# Nanobody variants against bacterial GlcG

The target is the bacterial protein GlcG: MLTLDKARIIIAEAMKMGAAKGFKPLTIAVLDAGGALIALERADGSSRMRPDIAMGKANGAIAMGMGSRAIWQRAEQQPYFIQSMNALAKGVLVPVPGGVLVRGEGNVILGAVGITGDTSDNDEAAATAGIEAAGFTADGG

The starting nanobody is: QLQLVESGGGLVQAGGSMRLSCAASRNIILYHLGWHRQAPGKQRELVAKILFEPTDYADSVKGRFTISRDNTKNTVYLQMNSLKVEDTAVYYCAAIDLKSSKEYWGQGTQVTVSS

In silico complex, binder last:
Amino acid sequence: MLTLDKARIIIAEAMKMGAAKGFKPLTIAVLDAGGALIALERADGSSRMRPDIAMGKANGAIAMGMGSRAIWQRAEQQPYFIQSMNALAKGVLVPVPGGVLVRGEGNVILGAVGITGDTSDNDEAAATAGIEAAGFTADGG
Amino acid sequence: QLQLVESGGGLVQAGGSMRLSCAASRNIILYHLGWHRQAPGKQRELVAKILFEPTDYADSVKGRFTISRDNTKNTVYLQMNSLKVEDTAVYYCAAIDLKSSKEYWGQGTQVTVSS
Repeated sequence: MLTLDKARIIIAEAMKMGAAKGFKPLTIAVLDAGGALIALERADGSSRMRPDIAMGKANGAIAMGMGSRAIWQRAEQQPYFIQSMNALAKGVLVPVPGGVLVRGEGNVILGAVGITGDTSDNDEAAATAGIEAAGFTADGG
Repeated sequence: QLQLVESGGGLVQAGGSMRLSCAASRNIILYHLGWHRQAPGKQRELVAKILFEPTDYADSVKGRFTISRDNTKNTVYLQMNSLKVEDTAVYYCAAIDLKSSKEYWGQGTQVTVSS
């Protein structure tokens, strides 16, 4: 299960990987399967505008049932589709990499991690590292 | 290489209304946008931010200010009602590129509220 204790592990390991790789300050959000916030940390030097981006990446992944890399690829091919889905998600869908599904046993979606702060590819890599360190399967799309 | 240009500032009496505009040099659909302000002698503070919908307002402006965006005109707005002298500040438009994480700022527009 994606508990608060597991969310803390995800955030700590993602922050640690980001620091080891020299990423810019990260903001990390962990949402449960219903899209409710479990935990969020905003590193020093990260803009006050970042929590919305992190949560939007994670919420978008849950709402679409796919990691935000897949959402991004679809947005490049079908921009009107993503605009329609954003409206249904009440404006909380950010269609770039860095929204990574947390999958458990049986490929069940337990929640999602959203990261912003460096490039979207690096954000995804940090989320993946955190999720795997907590013992879950990461699915960035 | 996003350029942001604020307009609409000026002098207004307390209790009045004013709308600020921020014109972007390119499409803003994949940007997180916001308005900040800096009063004399104070630190710059976030006033309002908008992803696709407004996401937050400073407590001091809730119920009086509204942020909105028009993606077809590449413009973000700040509607300011029931203005107070303490709203006097330079107002800055800001944007974060959602993919690259680069941040962009306008040069600011002065709002002066007289009693």

The site combines helical GlcG residues, including M49, R50, D52 and I53, with loop residues such as K90, G91 and V94 to V96. The nanobody meets it with all three binding loops, CDR1 to CDR3, and with framework residue L46. Numbering runs sequentially along each chain and follows no antibody scheme. All structures and binding outcomes here are computational estimates, and none has been measured.

## L98W

What happens when tryptophan replaces leucine 98 in CDR3? Computed binding goes down sharply, and the start remains the running best. The leucine rests against a hydrophobic patch formed by target I53, V94 and V96. The larger ring may not fit there, though the variant yields no reliable bound structure to confirm this.

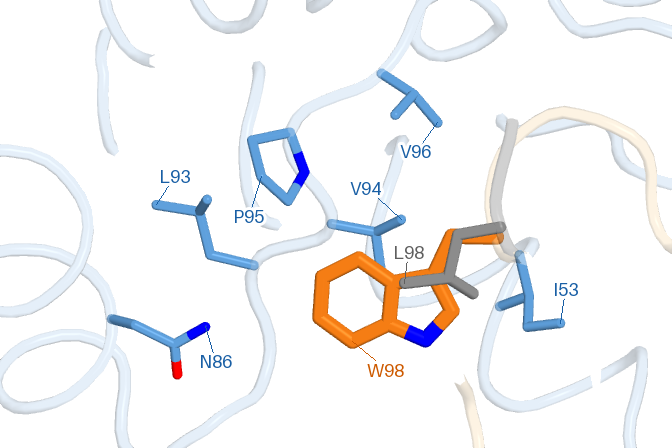
L98W overlaid on the earlier pose, with the old side chain gray, the new one orange, and target residues, including I53, V94 and V96, blue. The close-ups each come from a single predicted structure, whose polar contacts are dashed; a bond that most other predictions lack is treated as absent in the text.

## E53T

How does threonine compare with glutamate at CDR2 position 53? Computed binding goes up, making this variant the running best. Glutamate only grazes target K90 and G91, whereas threonine hydrogen-bonds to the K90 backbone. A short side chain with a hydroxyl seems better matched to this loop than a long, charged one.

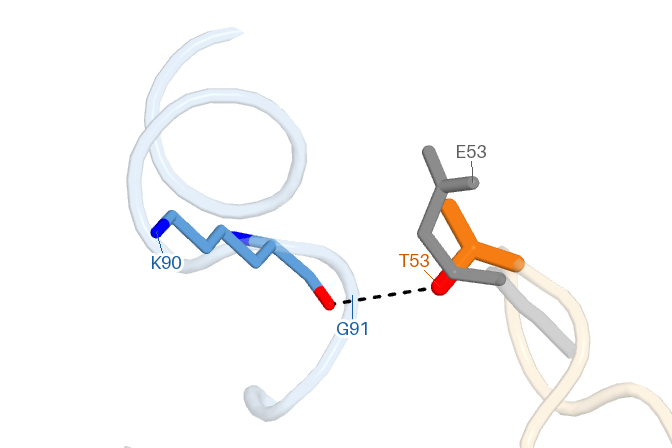
E53T beside target K90 and G91.

## G34R and S100G

What follows from pairing G34R in CDR1 with S100G in CDR3? Computed binding falls steeply, and neither is kept. Binder G34 lies at the edge of target M49, while S100 brushes target K24, D118 and T119. The variant cannot be placed with confidence. Arginine may crowd the interface, or glycine may loosen CDR3.

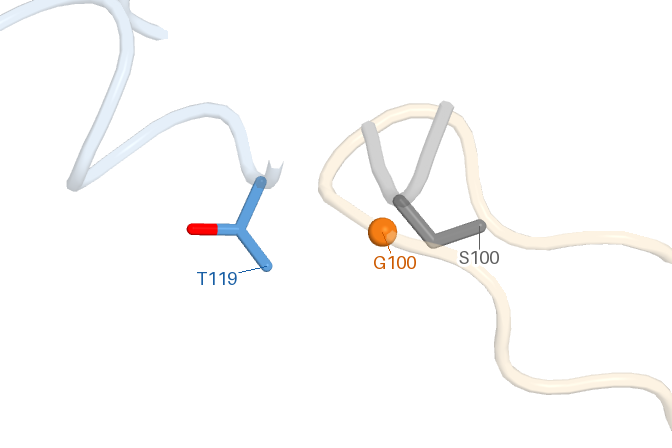
S100G near target T119.

## L51I and K99G

Do L51I in CDR2 and K99G in CDR3 make a difference? Computed binding stays about level, so the running best stands. Binder residue 51 trades target V94 for M49 and I53. Glycine 99 loses the lysine's packing against target W72 and V96 but keeps the backbone hydrogen bond with S120.

The nanobody also shifts. Its H32 loses hydrogen bonds to target M49 and D52, while its N27 reaches target P79 and Q83 and its I29 meets target N86. These gains and losses may cancel.

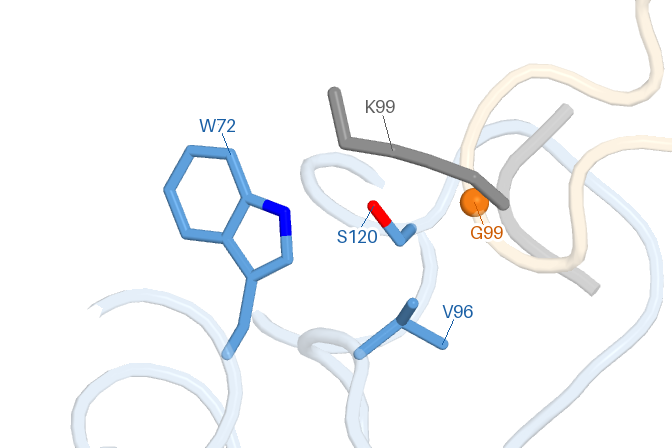
K99G with target W72, V96 and S120.

## D97E

Does lengthening CDR3 aspartate 97 to glutamate matter? Here it sends computed binding far down, and the aspartate stays. D97 has no lasting contact with GlcG, and the variant has no dependable pose, so the contacts do not explain the result.

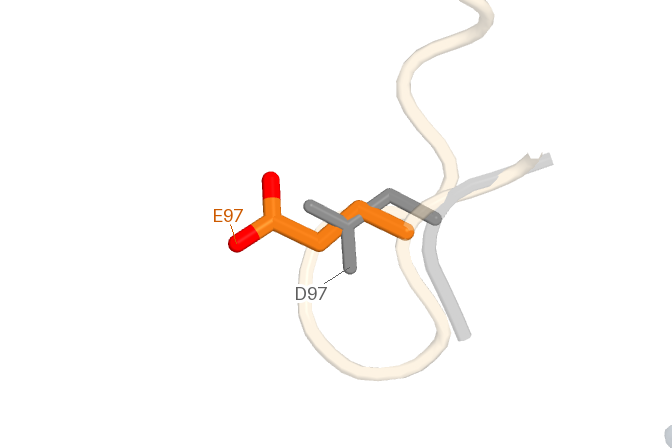
D97E, with no target residue near enough to draw.

## L30W and P54A

Where do L30W in CDR1 and P54A in CDR2 take the design? Computed binding rises, and both join the running best. Tryptophan lies against target P95, as leucine does, and alanine just reaches target K90, where proline makes no steady contact.

Nearby, binder L51 moves from target V94 to D52, binder F52 picks up V94, and binder T55 lets go of D52. Removing proline may let CDR2 settle differently, but this pair cannot show which replacement helps.

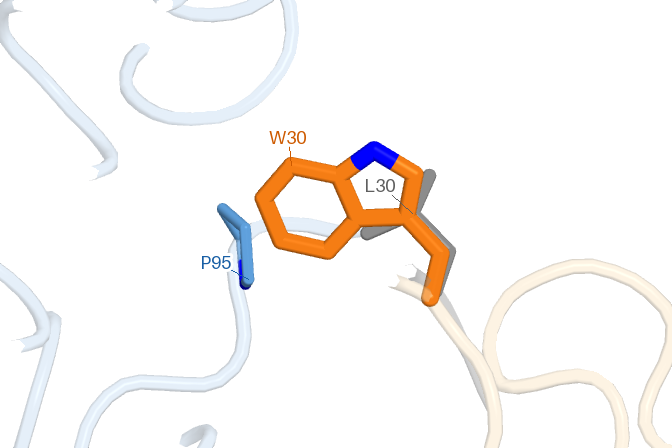
L30W against target P95.

## D97E and K102D

What if D97E now comes with K102D, also in CDR3? Computed binding goes up, and the pair is carried forward. Residue 97 still makes no steady contact. Lysine 102 has none either, but aspartate there forms a salt bridge with target K24.

That charge pairing is a plausible source of the gain. The earlier drop with D97E alone suggests that its effect depends on the surrounding sequence.

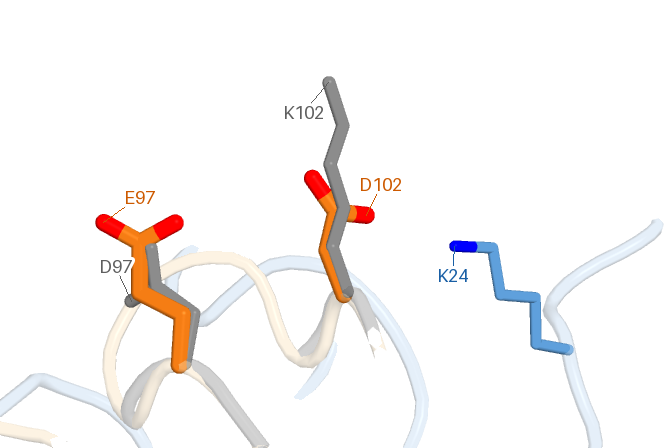
K102D and D97E, shown with target K24.

## W30L

How does the design respond when CDR1 position 30 returns to leucine? Computed binding goes up, and the running best takes L30. Leucine keeps the packing against target P95, while both residue 30 and binder I29 lose touch with target Q83. Binder F52 now reaches P95 too.

The smaller side chain may leave more room for that phenylalanine. The result also hints that P54A drives the earlier paired gain, although it is never tested alone.

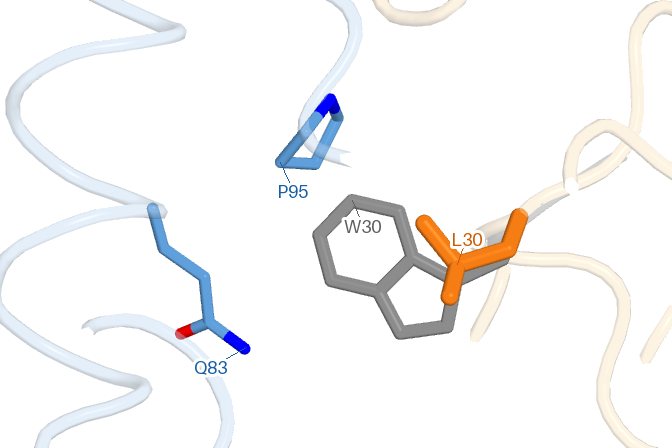
W30L with target Q83 and P95.

## H32M and I96V

What comes of H32M in CDR1 together with I96V in CDR3? Computed binding drops a long way, and both are set aside. Methionine preserves the histidine's packing against target M49, D52 and I53, but not its hydrogen bonds to D52 and the M49 backbone. The shorter valine keeps target M49 and I53 but loses R50. Either the missing polar bonds or the reduced packing could be responsible.

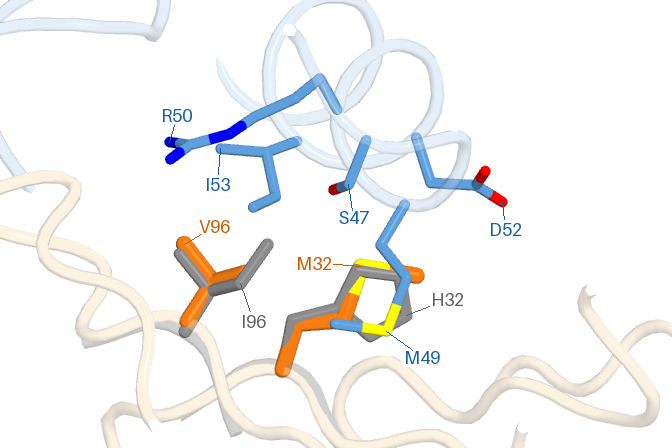
H32M and I96V among target M49, R50, D52 and I53.

## L30Y and F52V

Suppose CDR1 gains a ring through L30Y while CDR2 gives one up through F52V: what then? Computed binding goes down heavily, leaving the running best unchanged. Tyrosine only skims target Q83 and P95, where leucine sits firmly on P95. Phenylalanine spans target N86, G91, V94 and P95, and valine retains just G91. Losing that broad cover is a likely cost, though tyrosine may contribute.

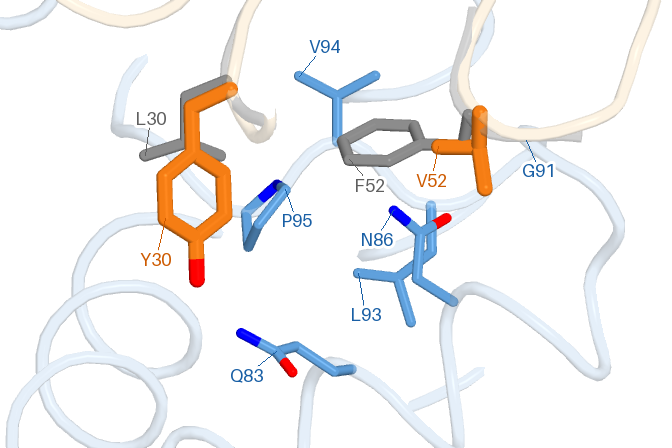
F52V and L30Y with target Q83, N86, G91, V94 and P95.

## L98K

How does lysine fare in place of CDR3 leucine 98? Computed binding is far lower, so leucine remains. In the running best it nestles against target I53 and V94, and the variant has no trustworthy pose. Burying a charge there is probably costly. Taken with L98W, this suggests the patch prefers a nonpolar side chain of moderate size.

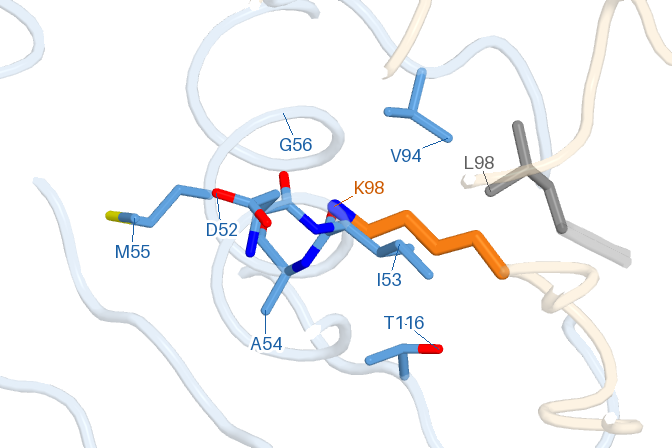
L98K overlaid on the earlier pose, near target D52, I53, V94 and T116.

## I96E

What does glutamate do in place of CDR3 isoleucine 96? It takes computed binding sharply down and is not kept. Isoleucine lies against target M49, R50 and I53, whereas glutamate finds no steady partner, not even the positive R50.

The pose shifts, and binder H32 loses its hydrogen bonds to target M49 and D52. New contacts, including a salt bridge from binder D56 to target R48, apparently cannot make up for disturbing this hydrophobic center.

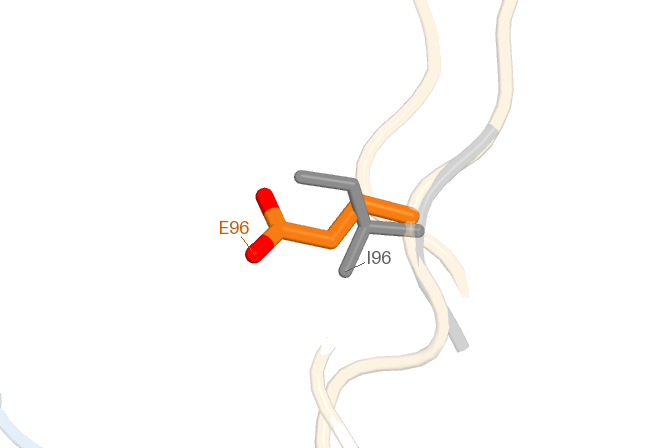
I96E with the old binder overlaid on the new pose and no target residue near enough to draw.

## T53D and K99H

Which way do T53D in CDR2 and K99H in CDR3 move computed binding? It goes down, and the running best holds. Threonine hydrogen-bonds to the backbone of target K90 and G91, which aspartate merely brushes. Histidine keeps the lysine's packing against target W72 and V96 and its backbone bonds to S120, and adds packing against S120. The contacts therefore point toward T53D, without isolating it.

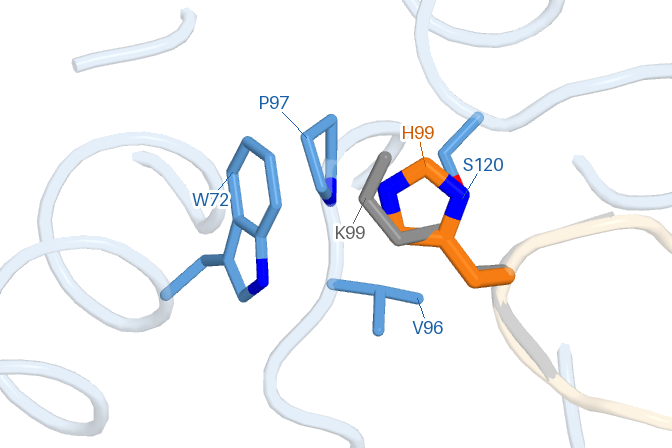
K99H with target W72, V96, P97 and S120.

## H32Y and K99L

What is the effect of H32Y in CDR1 alongside K99L in CDR3? Computed binding goes down by a wide margin, and neither is adopted. Leucine preserves the lysine's contacts. Tyrosine still hydrogen-bonds to target D52 but no longer to the M49 backbone.

Binder K49 also loses its bond to the target R48 backbone and its packing against target M49 and D52. The larger ring may displace this neighbor, outweighing new contacts from binder L98 and E103.

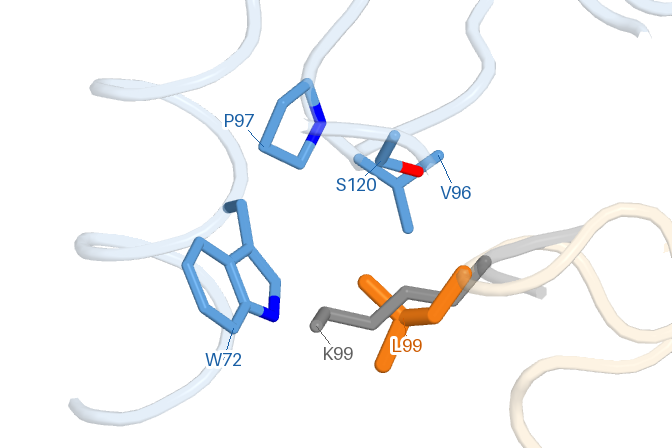
K99L with target W72, V96, P97 and S120.

## H32Y and T53Y

How does H32Y behave when paired with T53Y in CDR2? Computed binding again falls far, and the running best is retained. Y53 gives up the threonine's bonds to the target K90 and G91 backbone and leans on target A87.

As before, Y32 lacks the bond to the target M49 backbone, and binder K49 loses its bond to target R48 and its packing against D52. The repetition casts suspicion on H32Y, though it never appears alone.

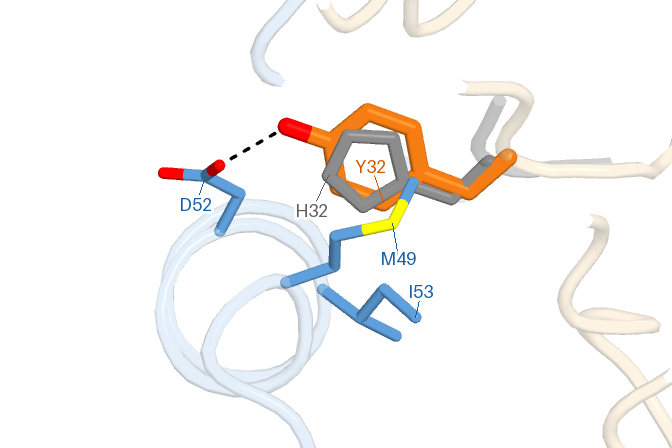
H32Y with target M49, D52 and I53.

## E53T, P54A, D97E and K102D together

The best design overall comes from the W30L variant and differs from the start by these four replacements. Its computed binding is far higher than the start's, and its interface is predicted with confidence.

Its sequence is: QLQLVESGGGLVQAGGSMRLSCAASRNIILYHLGWHRQAPGKQRELVAKILFTATDYADSVKGRFTISRDNTKNTVYLQMNSLKVEDTAVYYCAAIELKSSDEYWGQGTQVTVSS

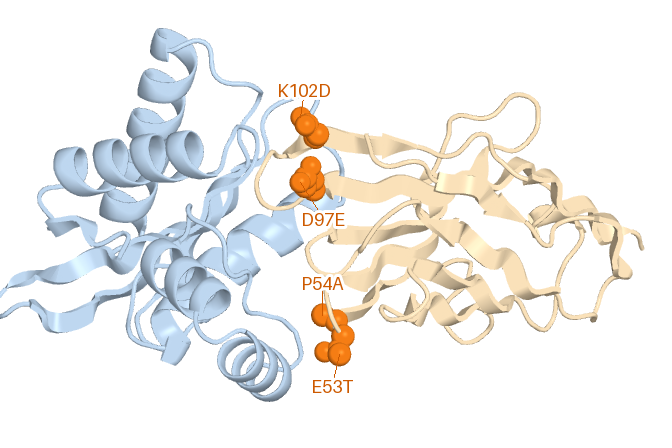
The final complex, with GlcG pale blue, the nanobody pale orange, and side chains that differ from the start as orange spheres.

## What GlcG wants from a binder

The predictions favor a center of medium-sized hydrophobic side chains, with binder I96 and L98 covering target M49, I53 and V94. Beside them, they favor the aromatic binder F52 across the target loop from G91 to P95, and leucine over tryptophan at position 30.

Polar groups complete the modelled fit. Binder H32 and K49 engage target D52 and nearby backbone, and the small hydroxyl-bearing T53 bonds to the backbone of target K90 and G91. Binder S101 and E103 hold target R50, while the acidic D102 pairs with target K24. Position 99 looks more tolerant, since its backbone bond to target S120 survives every side chain tried.

The predictions argue against charge at binder positions 96 and 98, and against a bulky ring at 98. Less directly, they discourage replacing H32, shrinking F52 or putting an acid at 53.